Designing a minibinder against a DUF192 domain

The surface this binder covers is a mix of helix, loop and strand, where aromatic and other hydrophobic side chains lie among positively charged ones. It belongs to a DUF192 domain-containing protein from an Anaerolineaceae bacterium. Binding has not been measured, and every structure and outcome here is a computer prediction.

Target sequence: MKTIQLRKSSPPRTLLNLKVCDTFFNRFRGLMLTKELAPDGGIMLVGDAESKVNASIHTMFMRYDITVLWLDKDRVLVDKVLAKKWKLYYAPQAPAQYILEMHPDRFDDFAIGDKFEIL

Starting binder, 64 residues: QQLDEESAKLLEFLAERMEPKFKEIEKMNLTKEEVYDKMEETVDDLMGEFKEMMEAEKKKKKKQ

Structure prediction before any mutation:
Amino acid sequence: MKTIQLRKSSPPRTLLNLKVCDTFFNRFRGLMLTKELAPDGGIMLVGDAESKVNASIHTMFMRYDITVLWLDKDRVLVDKVLAKKWKLYYAPQAPAQYILEMHPDRFDDFAIGDKFEIL
Amino acid sequence: QQLDEESAKLLEFLAERMEPKFKEIEKMNLTKEEVYDKMEETVDDLMGEFKEMMEAEKKKKKKQ
């Protein structure tokens, strides 16, 4: 599974080290049953296109809560949630193509409209 | 973790099969870490089973 570095384009330029999930099974598995996240770690779920329905997530079998960021096709943050573990459904308010899942302490580090770049 | 129509079927598949496993694991008096290790093994096994079932269905649908 590939790991990439993603950075917020504007200061503070927070850097994330994310595993890319781009297959059906890897996107479903995500962080299920993992013990803990590094503060700058997590996953990026890659969709085929912008969608509200296909950008929905679950947190079943999670051991902890997570910060969820929904990015559009241009990797601009369009929605975020601090997702509680063991919930069936969270969906973005706008179509998204990329979903970032990361440490719950990261939630307040990002604002709607933030742009991300792949290094 | 992504939830679309296909993944919802996988979630239902897991939910139906994980309940008896949870009850079985509770009886073992395992440490917290051992419980999660058992759950992870079980989920991975079931996801493999589901993948095989999906591959078999795709093969029949393609039929050409």
């Amino acid at each position: 599974m590939k790991t990439i570095q993603l950075r917020k384009s504007s200061p503070p330029r927070t850097l994330l080290n994310l595993k890319v999930c781009d297959t059906f099974f890897n996107r479903f598995r995500g962080l299920m049953l993992t013990k803990e996240l590094a503060p700058d770690g997590g996953i990026m779920l890659v969709g085929d296109a912008e969608s509200k329905v296909n950008a929905s997530i679950h947190t079943m079998f999670m051991r902890y809560d997570i910060t969820v960021l929904w990015l559009d096709k241009d990797r601009v943050l369009v929605d975020k949630v601090l997702a509680k573990k063991w919930k069936l459904y969270y969906a973005p308010q706008a179509p998204a193509q990329y979903i970032l899942e990361m440490h719950p302490d990261r939630f307040d580090d990002f604002a709607i409209g933030d742009k991300f770049e792949i290094l | 973790q992504q939830l679309d129509e296909e993944s919802a079927k996988l979630l239902e598949f897991l939910a139906e099969r994980m309940e008896p496993k949870f009850k079985e694991i509770e009886k073992m008096n395992l440490t917290k870490e051992e419980v999660y290790d058992k759950m992870e093994e079980t989920v991975d096994d079931l996801m493999g089973e589901f993948k095989e079932m999906m591959e078999a269905e795709k093969k029949k649908k393609k039929k050409q």

Each mutant is built on and compared with the template, meaning the best design so far. All edits are in the binder, which has two helices.

Is the binder improved by L10Y and E40Y?

Prediction: It appears not; binding worsens. Tyrosine replaces a leucine in the first helix and an acid in the second. Neither the starting binder nor this mutant docks in a reliable orientation, so contacts cannot explain the decline.

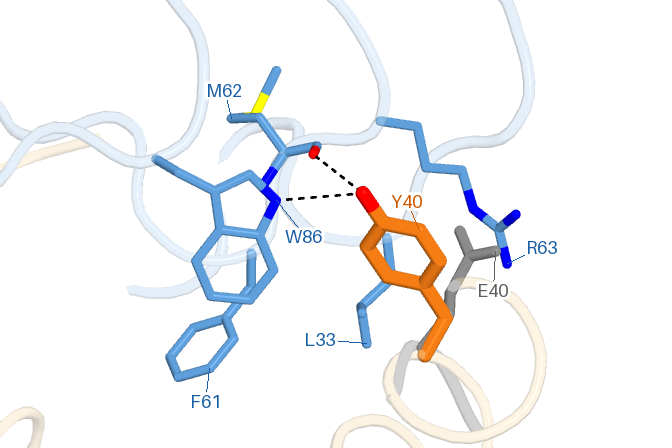
E40Y is overlaid near target Leu33, Phe61 and Arg63, with the old side chain gray, the new one orange and target residues blue. Here and below, any dashes link polar atoms that lie close in one sampled model; a bond that most other predictions lack is treated as absent in the text.

Is binding lost with K51R?

Prediction: No, it is preserved at about the same level. Arginine keeps this second-helix position positive and rests against target Phe25. Its flat end suits an aromatic ring, but no clear gain follows, and the template stays.

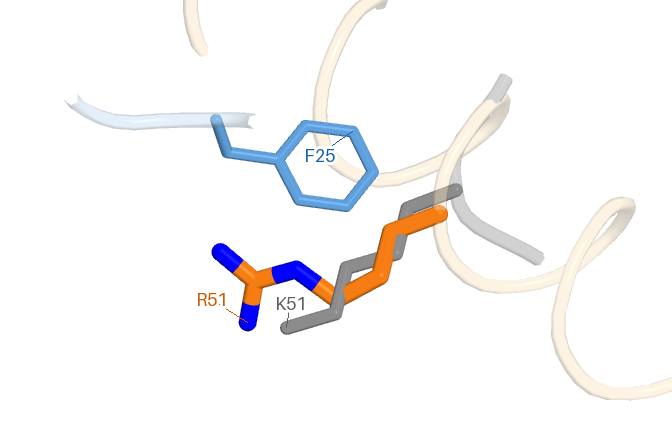
K51R is shown with target Phe25.

Do F22Y, E33L and E40P give better affinity than the template has?

Prediction: No, poorer affinity. The first helix gains a hydroxyl, and the second loses two acids. Proline may disrupt that helix, though the edits are not separated and the docking is uncertain.

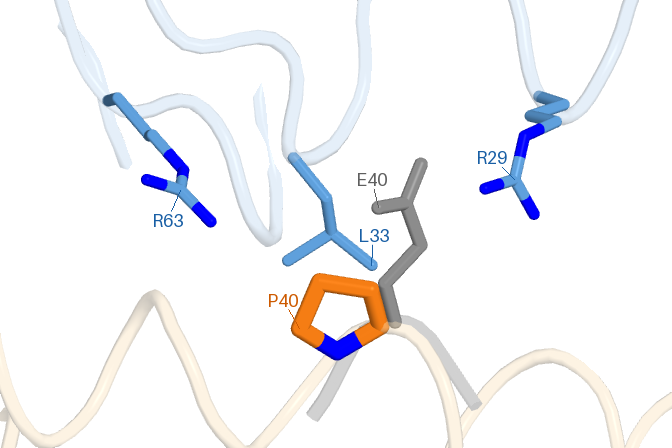
E40P is shown with target Arg29, Leu33 and Arg63.

How would E33I change the interaction with the target?

Prediction: It would weaken it. A branched hydrocarbon replaces an acid in the second helix. There are no dependable contacts to compare, but losing negative charge may be costly against a surface bearing arginines and lysines.

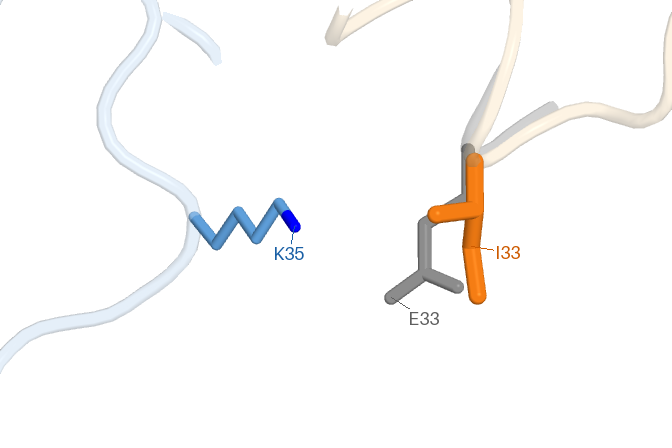
E33I is shown with target Lys35.

Is the binder improved by F50T?

Prediction: It appears not; little changes. A large ring in the second helix becomes small and polar. The binder's placement stays uncertain, so this says little about the ring's value, and the edit is not kept.

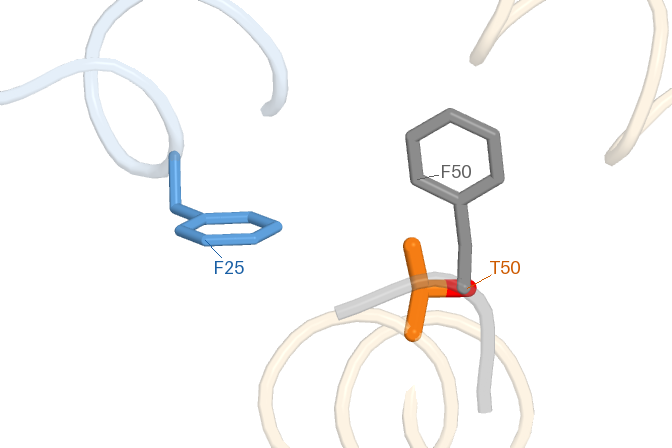
F50T is shown with target Phe25.

Is binding lost with L11I and K51R?

Prediction: Yes, binding declines. K51R was about neutral alone, which points toward Ile11 in the first helix. Isoleucine branches nearer the backbone and suits helices less than leucine does, though no reliable contacts support this explanation.

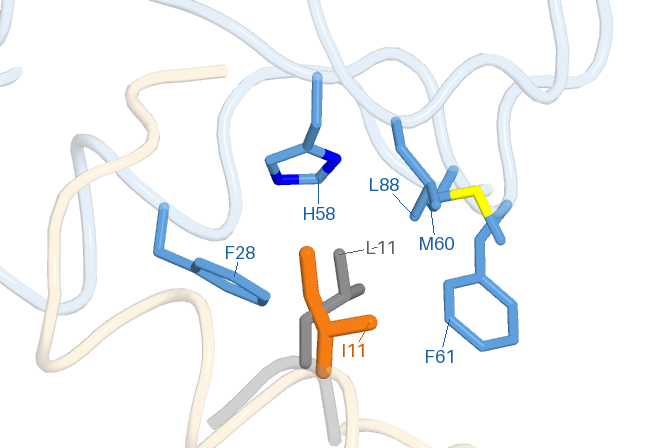
L11I is shown with target Phe28, His58, Met60 and Phe61.

Do Q2D and S7G give better affinity than the template has?

Prediction: No, poorer affinity. The binder's N-terminal loop gains an acid and its first helix loses a small polar side chain. The docking remains unresolved, and neither edit can be singled out.

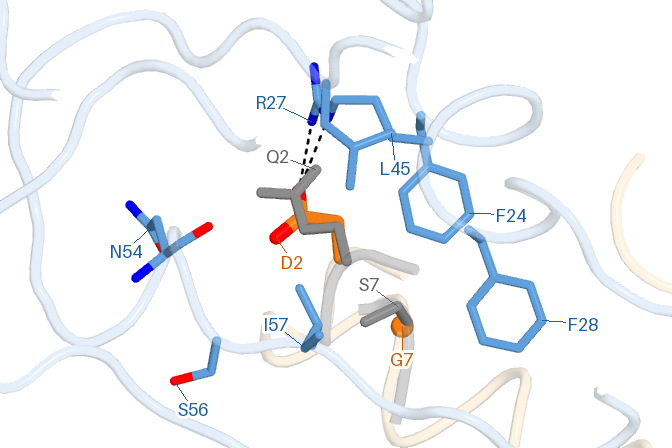
Q2D and S7G are shown with target Phe24, Arg27, Phe28 and Asn54.

How would L3M and L11F change the interaction?

Prediction: They would weaken it. The loop position and the first-helix position both stay hydrophobic but change shape. Shape may therefore matter, although the models give no trustworthy contacts.

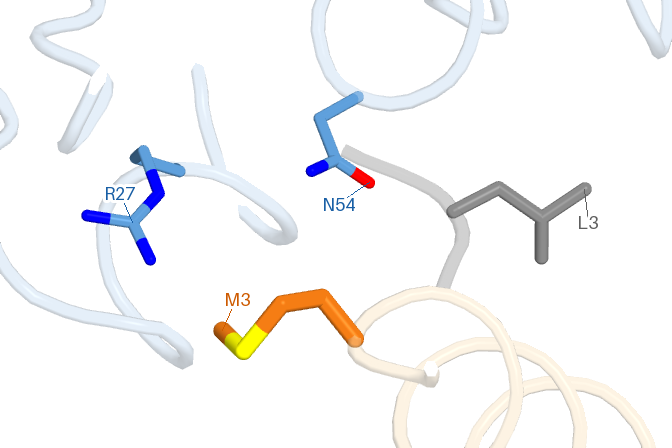
L3M is overlaid near target Arg27 and Asn54.

Is the binder improved by Y36M, E40Q and V43Y?

Prediction: It appears not; binding worsens. Along one face of the second helix, a ring is removed, an acid is neutralized and a small side chain becomes bulky. With no settled orientation, the cause is unclear.

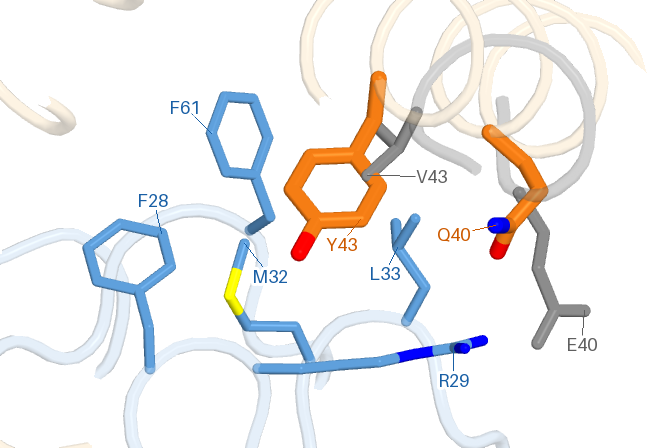
V43Y and E40Q are shown with target Phe28, Arg29, Leu33 and Phe61.

Is binding lost with Y36K?

Prediction: Yes, binding declines. This lone edit trades an aromatic ring in the second helix for a flexible, positive chain. Contacts are uncertain, but the result suggests that the tyrosine is useful.

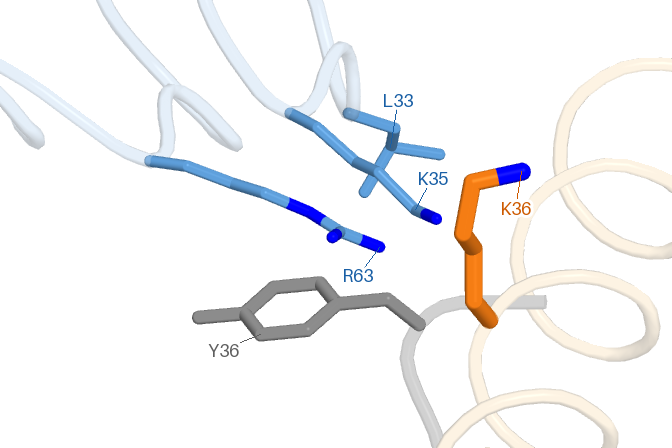
Y36K is shown with target Leu33, Lys35 and Arg63.

Does D4K give better affinity than the template has?

Prediction: No, poorer affinity. The charge is reversed where the binder's loop enters its first helix. Aspartate often stabilizes the start of a helix, a possible explanation that the unresolved docking cannot confirm.

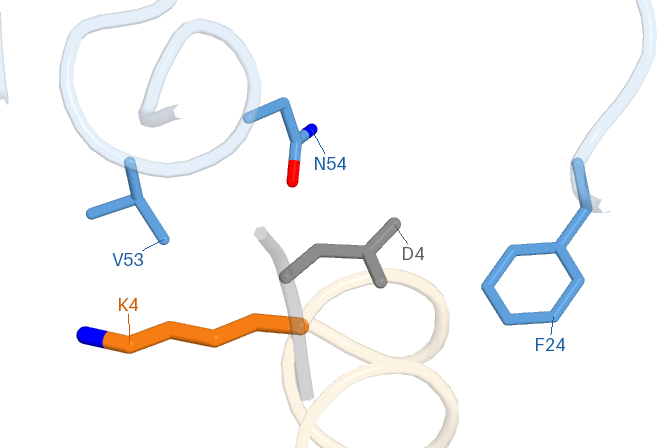
D4K is shown with target Phe24, Val53 and Asn54.

How would F22V and Y36R change the interaction?

Prediction: They would weaken it. Each helix loses an aromatic ring, and neither design is placed with confidence. The decline resembles that with Y36K, but Val22 may share the responsibility.

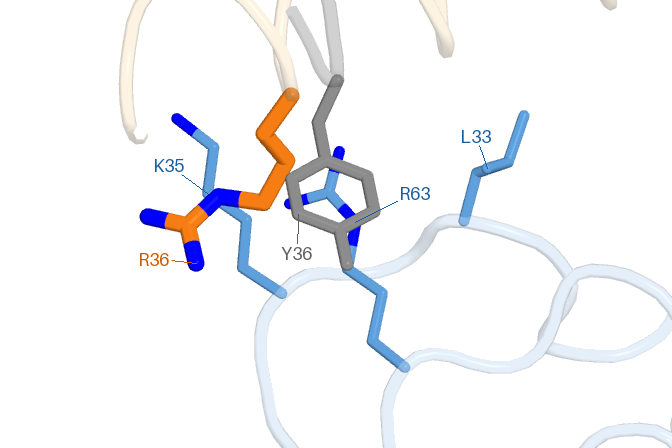
Y36R is shown with target Leu33, Lys35 and Arg63.

Is the binder improved by L10F and Y36E?

Prediction: It appears not; binding worsens. The first helix gains a ring and the second trades one for an acid, again without dependable contacts. Neutral, positive and negative replacements of binder Tyr36 have all accompanied declines, hinting that the tyrosine itself matters.

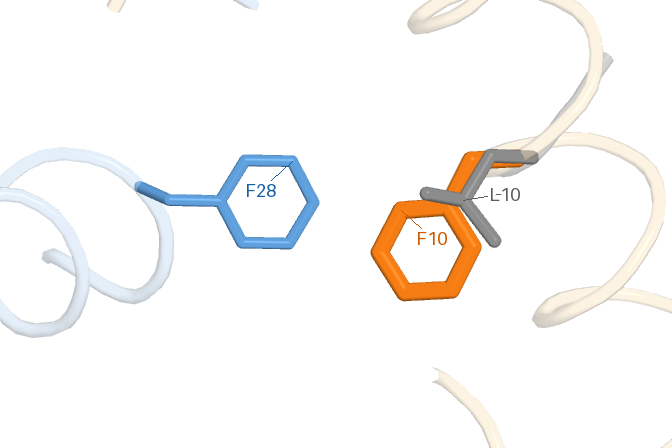
L10F is overlaid near target Phe28.

Is binding lost with S7G and F22M?

Prediction: No, it is gained, and this mutant becomes the template. The binder now docks in a defined way. In its first helix, Gly7 only grazes target Phe24 and Phe28, while Met22 makes no consistent target contact. Glycine may leave room for those rings, or flexible methionine may let the helices settle. S7G also appeared in a weaker mutant with Q2D, so neither edit earns the credit alone.

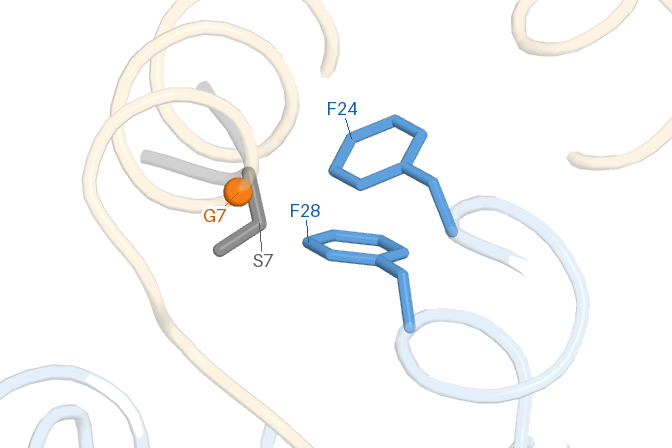
S7G is shown with target Phe24 and Phe28.

Do L3E and F50Y give better affinity than the template has?

Prediction: No, far poorer affinity. In the template, loop residue Leu3 lies against target Ile57 and His58 and forms a backbone hydrogen bond with target Ser56. Binder Phe50 meets target Phe25. The mutant no longer docks reliably, perhaps because it brings a charge and a hydroxyl into largely nonpolar contacts.

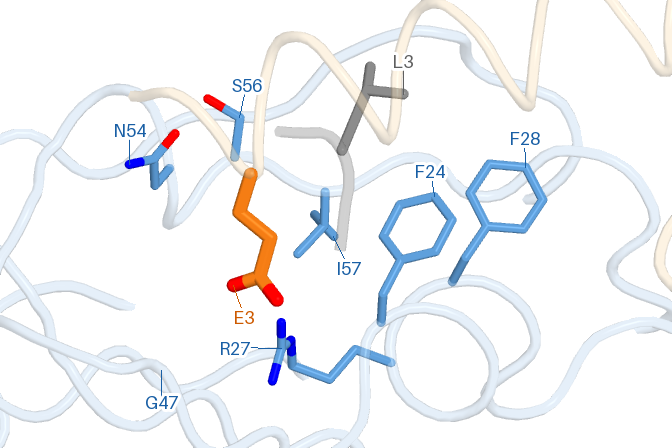
L3E is overlaid near target Phe28, Ser56 and Ile57.

How would Q1G change the interaction?

Prediction: It would strengthen it greatly, and the mutant becomes the template. At the tip of the binder's loop, Gln1 pressed against target Phe28, Arg29, Gly30, Met32, His58 and Met62. Glycine gives up those contacts but keeps the backbone hydrogen bonds to target His58 and Glu101. Binder Met47 also loses touch with target Arg29. A gain despite these losses suggests that glutamine crowded a site where the backbone does the useful work.

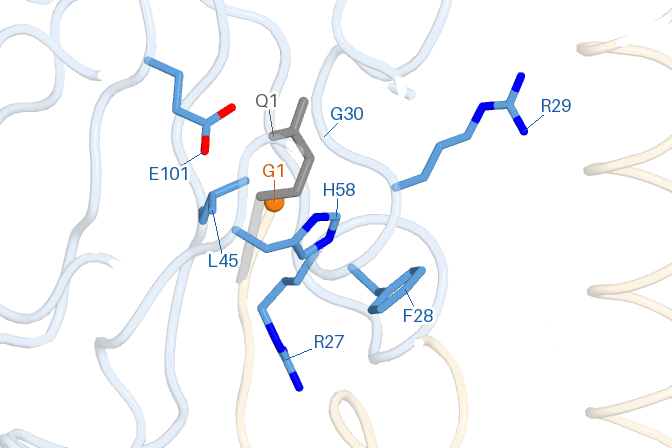
Q1G is shown with target Phe28, Arg29, His58 and Glu101.

Is the binder improved by Q2D, M47R and F50Y?

Prediction: It appears not; binding worsens sharply, and the defined docking disappears. In the template, binder Gln2 hydrogen-bonds to target Arg27 and the backbone of target Asn54. Aspartate is shorter and has no amide to donate such a bond. Binder Met47 lies against target Phe25 and Phe28, and binder Phe50 against Phe25, so more polar replacements may fit poorly. Any of the edits could be responsible.

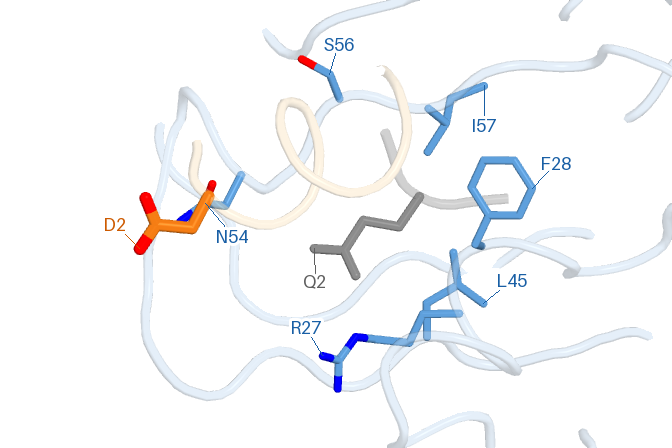
Q2D is overlaid near target Arg27, Asn54 and Ser56.

Is binding lost with I25L, E33D and K51R?

Prediction: No, it is gained, and all three edits pass into the template. The edited positions keep their roles: first-helix Leu25 has no lasting target contact, Asp33 retains the salt bridge to target Arg63, and Arg51 lies against target Phe25 as lysine did.

The differences appear elsewhere. Binder Met22 reaches target Trp86, binder Tyr36 now touches target Met62 and hydrogen-bonds to its backbone, and binder Met47 leaves target Phe25. The helices may have shifted into a closer fit, but no single edit can be credited.

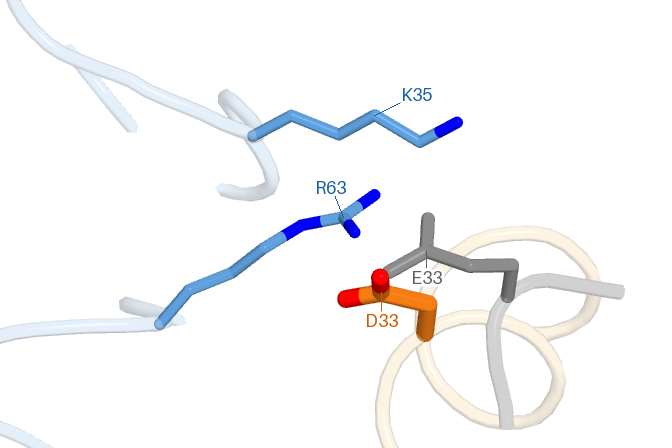
E33D is shown with target Lys35 and Arg63.

Does K32E give better affinity than the template has?

Prediction: No, about equal affinity. Binder Lys32, early in the second helix, had no regular partner on the target, whereas glutamate forms a salt bridge with target Lys85. Such a pair at the rim may gain little over contact with water. The edit is not kept.

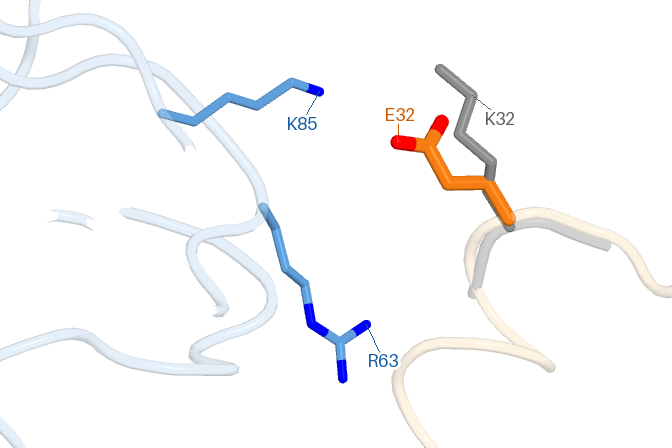
K32E is shown with target Arg63 and Lys85.

The best design carries Q1G, S7G, F22M, I25L, E33D and K51R. It is predicted to bind far better than the starting binder, and its interface is modelled with confidence.

Final sequence: GQLDEEGAKLLEFLAERMEPKMKELEKMNLTKDEVYDKMEETVDDLMGEFREMMEAEKKKKKKQ

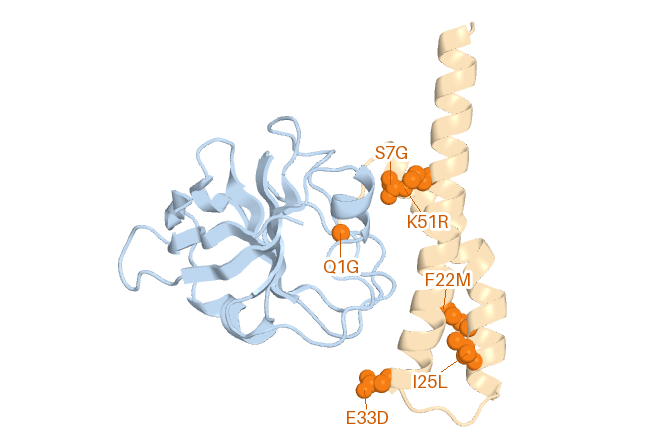
The whole final complex is shown with the target pale blue, the binder pale orange and the side chains that differ from the start as orange spheres.

What does this target want from a binder?

The predictions favor an N-terminal loop held by backbone hydrogen bonds to target Arg27, Ser56, His58 and Glu101. Glycine at binder position 1 gives the clearest single gain. Gln2 adds side-chain hydrogen bonds, and Leu3 lies against target Ile57 and His58.

They also favor hydrophobic cover for the target's aromatic rings. Binder Leu10, Leu11, Leu14, Met47, Phe50 and Met54 surround target Phe24, Phe25 and Phe28, with Gly7 possibly making room. Binder Leu14, Met18 and Val43 meet target Phe61, while Met22 and Met39 meet target Trp86. Binder Tyr36 offers both a ring and hydrogen bonding to target Met62 and Trp86. Several of these roles are seen only in the model and were never tested by an edit.

The second helix should supply acids: Asp33, Asp37, Glu40 and Asp44 pair among target Arg29, Lys35 and Arg63. An extra salt bridge from position 32 adds no clear benefit.

The predictions argue against glutamine at binder position 1, lysine at 4, isoleucine at 33 and replacing Tyr36. Less certainly, since these edits came in combination, they discourage Q2D, removing Glu40, reshaping Leu10 or Leu11, and adding charge or polarity at positions 3, 47 and 50.